Q: The target is a nucleotidyltransferase domain-containing protein from Luteolibacter, possibly just one domain of it.

Target sequence: MNALFSIHADEIARLCEKHGVLKLSAFGSSVREDFDPETSDVDVIAVFNSTREPGYADRYLDLALSLEQLFGRAVDLLTPGSIRNPHFASTLAQEAVSIYESQDHQAA

Starting nanobody, numbered sequentially along its chain: QVQLVESGGGLVQPGGRLRLSCAASGFIFSLFIMQWYRQSPGTERELVAAIGRSGSYRDYGDSVKGRFTISRDNAKTTVYLEMNSLKPEDTATYYCSAEDPVLEYWGRGTQVTVSS

In silico complex, binder last:
């Protein structure tokens, strides 16, 4: 796991809980060896607990901006609904690394 | 009023190159995932390329991977598609699309024809 995520794990969890995120995963260069700590953007995908209530777009935007401030770089925040290419969805399932998961999402 | 205006299409020979542009207005461009789709007569619209808000996330349809490149300029509110090594099967109407978790916008399309 990239040190960027482990160093900020507590604040990532706080932001995810604040914005109703069940799971946050990283993908792209941040989970590969070609990540440049000076220039690479961060790619993440979030599963939100509700996407039908008023304020969802605001929670999405606020999370993205908060993560950009936390990481000091641009963040591409995706959701499962934004993934339209089945080939990419398959690649993402193989590549993505969980960086936060709520207790509700983990419960059996 | 939201507008997405595609340009740069035209007639080109096999093996040729084109650059498509999509100029956006009426929404906060930097908050949207941008996409190129294409559609030929008698087919369903298919994803060509997608690019995330910052340009870091980029994805391509299998048939164009390695030949096409998507990019964006948030300061100019424009997304681009560089098309190289064009084939007759790339002939289609190409559409620009913008999406966030709630909203989806579409352009009117631009025609690309690859023929000798």
């Amino acid at each position: 796991m990239n040190a960027l995520f482990s160093i900020h794990a507590d604040e990532i969890a706080r932001l995810c809980e604040k914005h109703g995120v069940l799971k946050l995963s990283a993908f792209g260069s941040s989970v590969r060896e070609d990540f440049d700590p000076e220039t690479s953007d961060v790619d993440v995908i979030a599963v939100f607990n509700s996407t039908r209530e008023p304020g969802y777009a605001d929670r999405y935007l606020d999370l993205a901006l908060s993560l950009e401030q936390l990481f000091g770089r641009a963040v591409d925040l995706l959701t499962p609904g934004s993934i339209r290419n089945p080939h990419f969805a398959s690649t993402l399932a193989q590549e993505a690394v969980s960086i936060y998961e709520s207790q509700d999402h983990q419960a059996a | 009023q939201v507008q997405l205006v595609e340009s740069g299409g035209g007639l080109v020979q096999p093996g040729g190159r084109l650059r498509l542009s999509c100029a956006a207005s009426g929404f906060i461009f930097s908050l949207f995932i941008m996409q190129w789709y294409r559609q030929s007569p008698g087919t369903e619209r298919e994803l060509v390329a997608a690019i995330g808000r910052s340009g870091s996330y980029r994805d391509y349809g299998d048939s164009v991977k390695g030949r096409f490149t998507i990019s964006r300029d948030n300061a100019k509110t424009t997304v681009y598609l560089e098309m190289n090594s064009l084939k007759p099967e790339d002939t289609a109407t190409y559409y620009c699309s913008a999406e966030d978790p709630v909203l989806e916008y579409w352009g009117r399309g631009t025609q690309v024809t690859v023929s000798s």

How does this binder sit on the target?

A: It has no reliable placement. All structures here, and the effects of each sequence change, are inferred by computation rather than measured.

Q: The first mutant puts D59F in the binder's CDR2 and P101E in CDR3, with no established contacts to lose. Does that raise binding?

A: It does, greatly, in the prediction. Phe59 lies against target Phe88 and Thr91. Glu101 fits among target Thr51, Tyr56, Thr79 and Gly81, hydrogen-bonding to Tyr56 and Thr79 and, through its backbone, to Arg84. An aromatic anchor and a polar one probably settle the pose, though their shares are unknown. This becomes the running best.

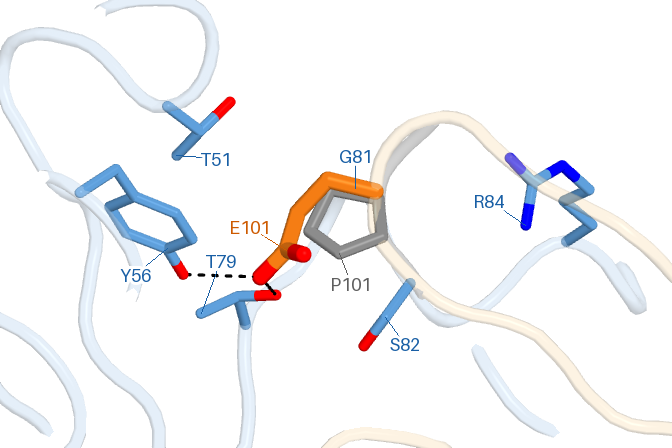
P101E near target Tyr56, Thr79 and Arg84, with the old binder laid onto the new pose, the old side chain gray, the new one orange and target residues blue. Only one of the repeated predictions is pictured each time, with dashes for its possible hydrogen bonds; the text counts only contacts that most of the models share.

Q: Next come Y57F and E99I. Binder Tyr57 touches target Phe27, Phe88 and Leu92, among others, and hydrogen-bonds to Glu95; binder Glu99 forms a salt bridge with target Arg84. Beneficial, detrimental or neutral?

A: Neutral, as modelled, so neither is kept. Phe57 retains most of the packing and adds target Leu78, while Ile99 rests on target Ser82 and Arg84. That packing, plus a new salt bridge from binder Arg53 to target Glu68, may offset the lost polar bonds.

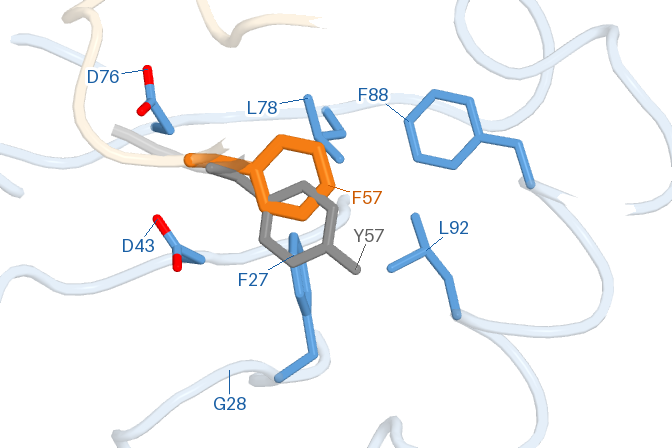
Y57F among target Phe27, Leu78, Phe88 and Leu92.

Q: Binder Arg53 packs against and hydrogen-bonds to target Tyr60, and Glu99 pairs with target Arg84. What is the verdict on R53G with E99W?

A: Very unfavourable; predicted binding plunges and the pose becomes uncertain. Glycine may loosen CDR2, or tryptophan may crowd Arg84.

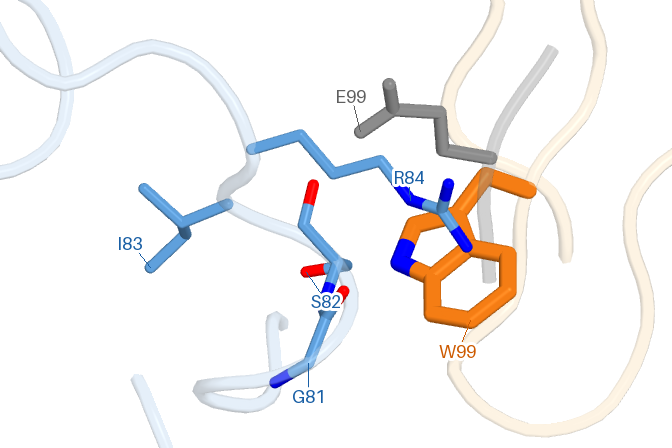
E99W beside target Ser82, Ile83 and Arg84.

Q: Binder Ser56 hydrogen-bonds to target Asp41 and Asp43. Should I expect a boost from S56A together with E99I, at the Arg84 salt bridge?

A: No, expect a decline. Ala56 still touches Asp41 and Asp76 but has no hydroxyl to offer the acidic patch, and Ile99 merely leans on Arg84. Since E99I also appears in a neutral mutant, the missing hydroxyl is the likelier cause.

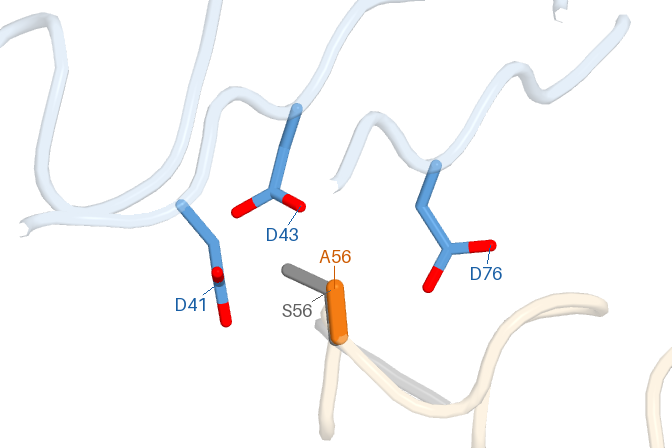
S56A facing target Asp41, Asp43 and Asp76.

Q: What's the likely effect of R53I, D100N and E104L? Binder Arg53 meets target Tyr60, Asp100 bonds to target Arg84 through its backbone, and Glu104 only grazes that arginine.

A: Likely a loss in binding. Ile53 keeps the packing on Tyr60 without the hydrogen bond, while Asn100 and Leu104 contact the target much as their predecessors do. Removing two negative charges near Arg84 may weaken the attraction to it.

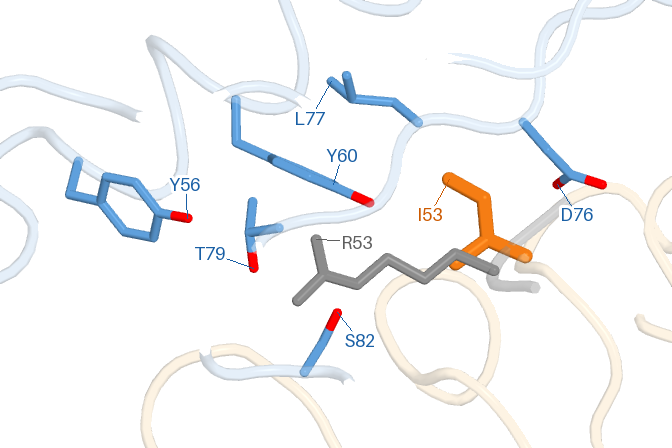
R53I near target Tyr60 and Asp76.

Q: Binder Asp100 and Glu101 both make backbone bonds to target Arg84, and Glu101 also bonds to Tyr56 and Thr79. Should I worry about D100Y with E101G?

A: Yes, binding is predicted to worsen sharply, with no dependable pose. Glycine removes the side chain that appears to anchor CDR3, and the bulky tyrosine may add to the trouble.

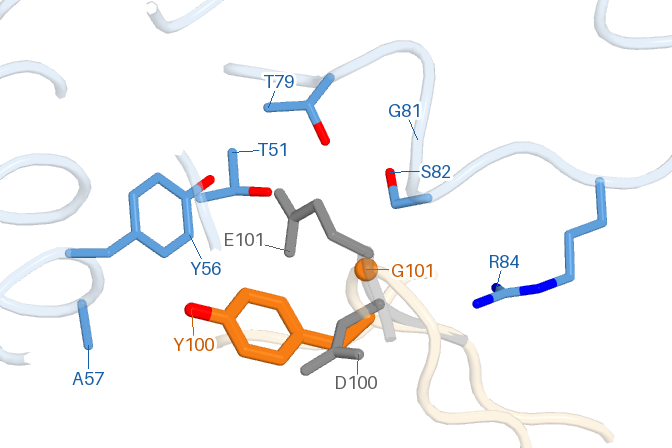
E101G and D100Y near target Tyr56, Thr79 and Arg84, with the mutant laid onto the earlier pose.

Q: In the binder's CDR1, Ile33 packs against target Leu78, Ser82 and Ile83, while Glu104 in CDR3 skims Arg84. Do I33T and E104D raise binding?

A: They don't; they lower predicted binding steeply, and the placement is unresolved. Threonine brings a hydroxyl to a largely greasy spot, which may be costly, though the shorter acid at 104 could contribute.

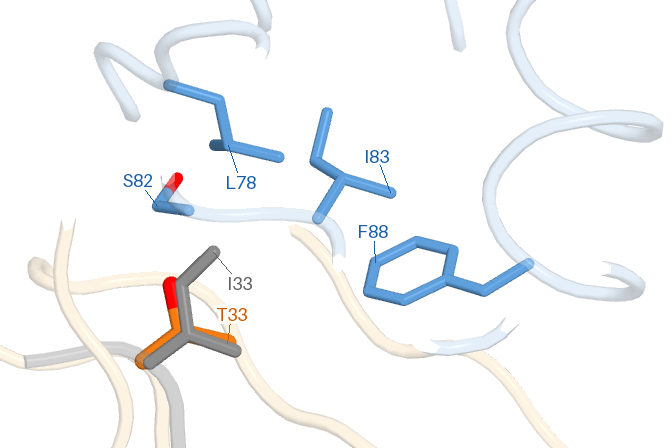
I33T beside target Leu78, Ser82 and Ile83.

Q: Which label fits R53I with R58T? Binder Arg53 contacts target Tyr60, and Arg58 has no lasting contact.

A: Beneficial, by prediction, and this is the new running best. Ile53 packs on Tyr60 and keeps the backbone bond to target Asp76; Thr58 makes no stable contact. Binder Ser56, Glu101 and Leu103 gain hydrogen bonds to target Asp76, Gly81 and Arg84 respectively, but other contacts go, so the gain is only partly explained. R53I evidently can be tolerated, which points to D100N or E104L in the earlier triple mutant.

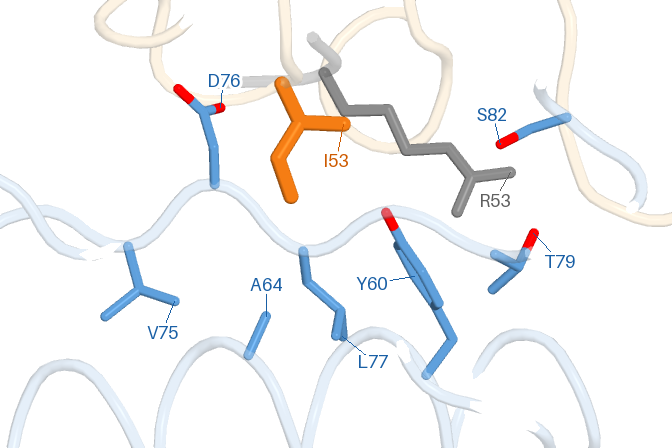
R53I near target Tyr60, Ala64 and Asp76.

Q: Binder Ile33 now touches just target Ser82, Gln35 brushes Ser82 and Phe88, and Gly52 hardly reaches Asp76. What verdict would you give I33V, Q35Y and G52V?

A: Favourable; computed binding goes up, and all three join the running best. Val33 meets target Leu78 and Ser82, and Val52 meets Asp76 and Leu78. Tyr35 packs against Phe88 and hydrogen-bonds to the Ser82 backbone. Together they probably fill underused space around Leu78 and Phe88, outweighing lost packing on target Tyr60.

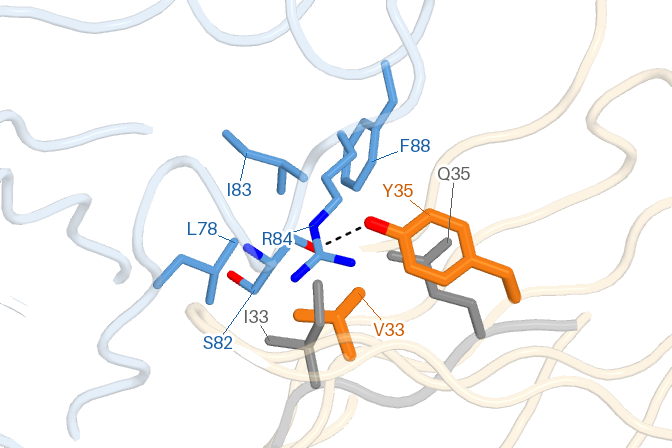
I33V and Q35Y near target Leu78, Ser82 and Phe88.

Q: Binder Tyr57 sits among target Phe27, Gly28, Phe88, Leu92 and Glu95, and Phe59 against His87, Phe88 and Thr91. Should Y57H with F59R boost binding?

A: No, expect a severe decline, with no trustworthy pose. A smaller polar ring and a charged chain probably cover this hydrophobic surface poorly.

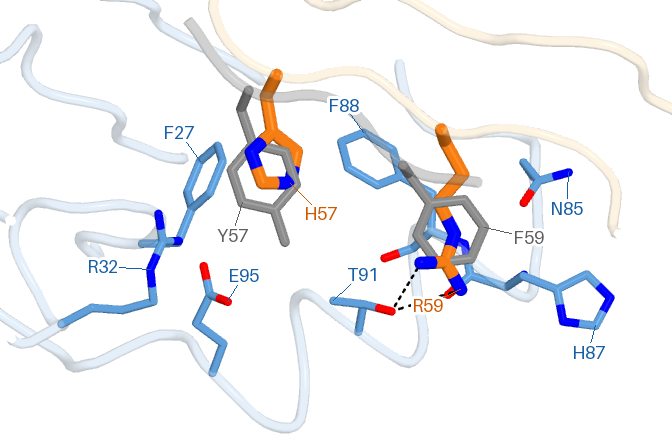
Y57H and F59R near target Phe27, His87, Phe88 and Glu95.

Q: Binder Val52 covers target Asp76 and Leu78, and Glu101 bonds to Thr79, Gly81 and Arg84. What's the likely effect of V52S with E101P?

A: Likely a large loss, and the binder no longer settles in one convincing position. Serine offers Leu78 little nonpolar surface, and proline cannot replace the glutamate's side-chain bonds; either could be responsible.

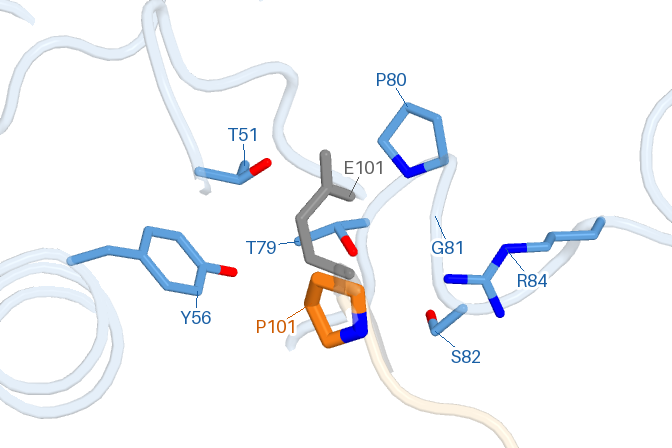
E101P near target Tyr56, Thr79 and Gly81.

Q: Might F59M with D100N wreck binding? Binder Phe59 lies on target His87, Phe88 and Thr91, and Asp100 makes a backbone bond to Arg84.

A: Yes, predicted binding falls a long way. Met59 and Asn100 keep the same partners, and the salt bridge to Arg84 passes from binder Glu104 to Glu99, so the contacts explain little. A flat ring may fit better than methionine, or the charge at 100 may matter, as both mutants with D100N decline.

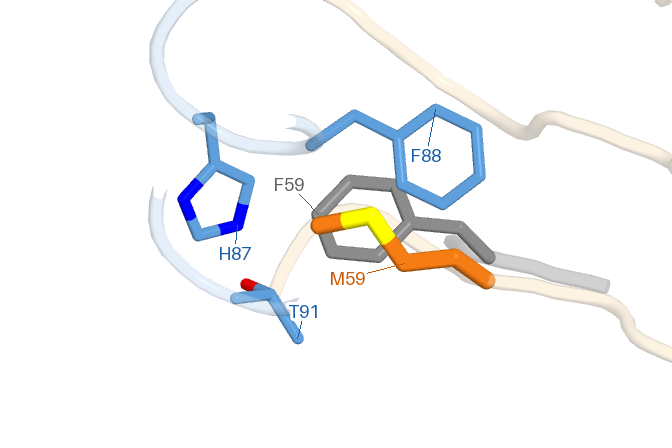
F59M against target His87, Phe88 and Thr91.

Q: Binder Ser56 bonds to target Asp43 and Asp76, and Glu101 to Thr79, Gly81 and Arg84. Do S56T and E101F raise binding?

A: They don't; modelled binding drops heavily. Thr56 keeps the bond to Asp76 but loses Asp43. Phe101 packs on target Tyr56, Ala57, Tyr60 and Thr79 without any of the glutamate's hydrogen bonds, and binder Glu104 loses its salt bridge to Arg84. Packing seems a poor substitute for those polar links.

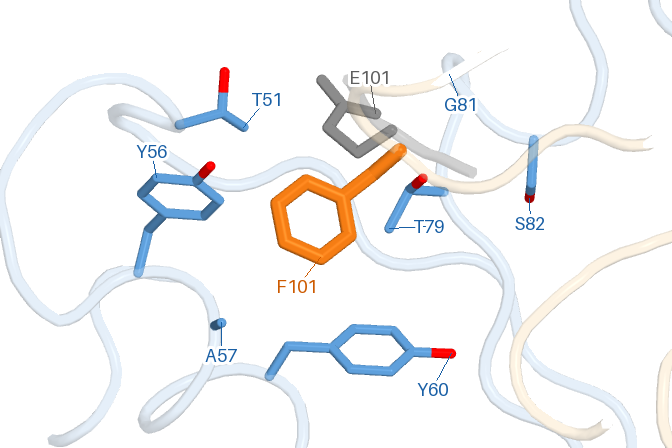
E101F among target Tyr56, Ala57, Tyr60 and Thr79.

Q: Binder Tyr35 engages target Ser82 and Phe88, and Leu103 bonds to Arg84 through its backbone. Is Y35V with L103R beneficial, detrimental or neutral?

A: Strongly detrimental, in the prediction. Val35 makes no sustained contact, and binder Val33 and Glu99 also come off Ser82. Arg103 keeps the backbone bond but puts a positive charge near Arg84. Both the gap and repulsion could contribute.

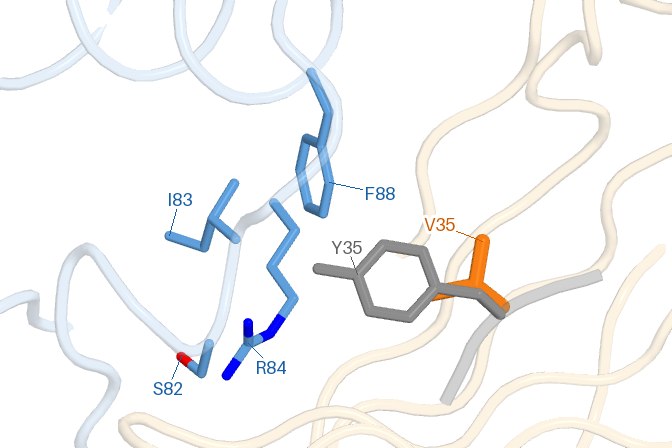
Y35V near target Ser82 and Phe88.

Q: What is the verdict on S56T with E99N? Binder Ser56 bonds to target Asp43 and Asp76; Glu99 touches Ser82 and Arg84 and bonds to the latter's backbone.

A: Unfavourable; predicted binding goes down. Thr56 now bonds only to Asp41, Asn99 touches only Ser82, and binder Leu103 loses its bond to Arg84. The likely cause is a weaker hold on both the acidic patch and Arg84.

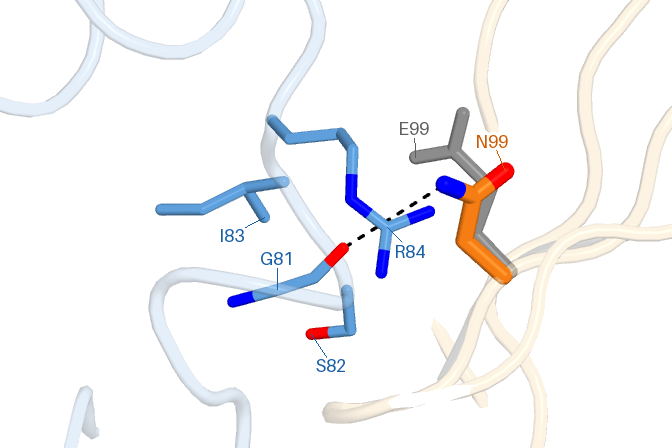
E99N beside target Ser82 and Arg84.

Q: Binder Val33 rests on target Leu78 and Ser82, and Glu101 reaches Thr51, Tyr56 and Thr79. Should I expect a boost from V33I with E101P?

A: No, expect a big decline. Ile33 keeps the same partners, but Pro101 misses all three of those residues, packing on Gly81 and Ser82 instead. Binder Glu99 also loses its bond to Arg84. The missing glutamate is the main suspect, since every mutant replacing it fares far worse.

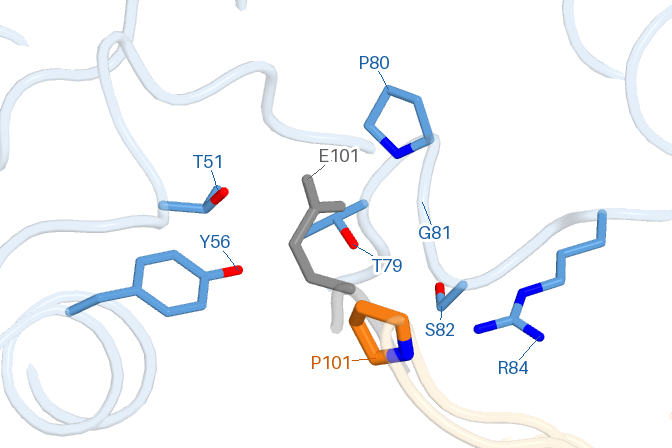
E101P near target Thr79, Gly81 and Ser82.

Q: Binder Ser54 hydrogen-bonds to target Asp41 and Asp76, and Ser56 to Asp43 and Asp76. What's the likely effect of S54L with S56N?

A: Likely no real change, so the running best stands. Leu54 packs against target Ala74, Val75 and Asp76 and keeps its backbone bond to Asp76, while Asn56 bonds to Asp41. The added packing may balance the lost hydroxyl bonds.

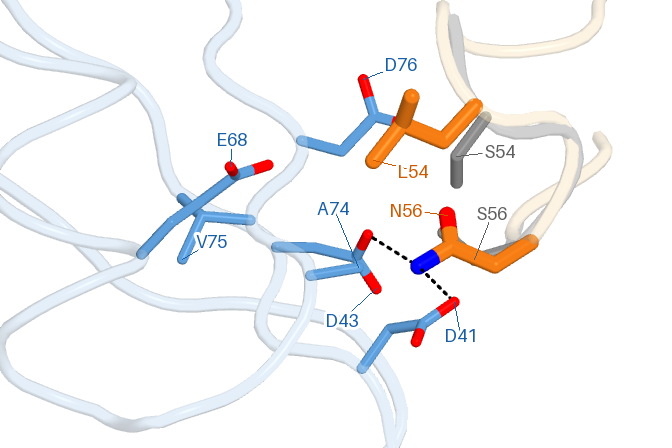
S54L and S56N near target Asp41, Ala74, Val75 and Asp76.

Q: Should I worry about V33I, S54D and E99L? Binder Val33 touches target Leu78 and Ser82, Ser54 bonds to Asp41 and Asp76, and Glu99 contacts Ser82 and Arg84.

A: Yes, binding is predicted to worsen greatly, leaving no credible pose. Asp54 would face two target aspartates, so repulsion is plausible, but the three mutations cannot be separated.

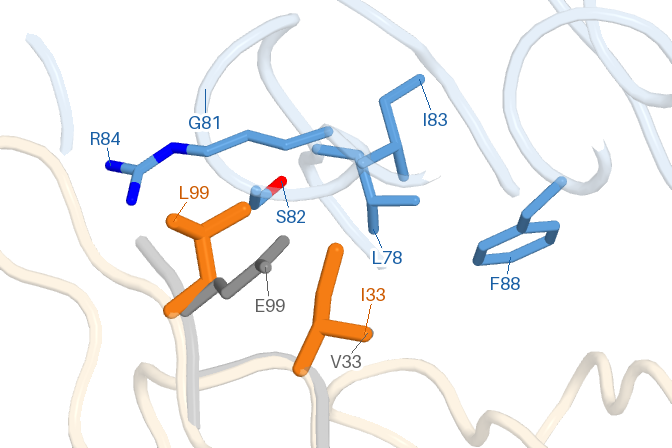
E99L and V33I near target Leu78, Ser82 and Arg84, with the mutant laid onto the earlier pose.

Q: Which design is best overall?

A: The one carrying I33V, Q35Y, G52V, R53I, R58T, D59F and P101E. It has a well-defined modelled interface and is predicted to bind far better than the start.

Final sequence: QVQLVESGGGLVQPGGRLRLSCAASGFIFSLFVMYWYRQSPGTERELVAAIVISGSYTFYGDSVKGRFTISRDNAKTTVYLEMNSLKPEDTATYYCSAEDEVLEYWGRGTQVTVSS

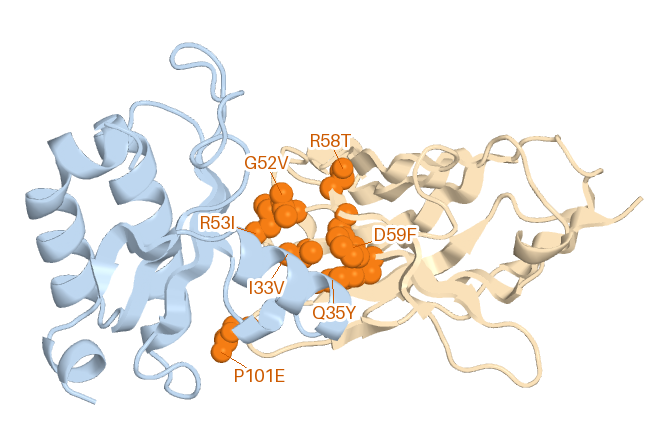
The whole final complex, with the target pale blue, the binder pale orange and side chains that differ from the start as orange spheres.

Q: What does this target want from a binder?

A: The predictions favour aromatic rings at binder positions 35, 57 and 59 around target Phe88, with valines at 33 and 52 against target Leu78. They favour glutamate at 101, bonding to target Thr79 and Gly81, and a CDR3 that holds target Arg84 through backbone bonds, with acids at 99, 100 and 104. At the target's Asp41, Asp43 and Asp76, serines at binder 54 and 56 work, as does leucine paired with asparagine.

Because the mutations come in groups, the cautions are inferences: avoid replacing Glu101, shrinking Tyr35, making the hydrophobic contacts polar, or placing an acid near the target's aspartates or a base near its Arg84.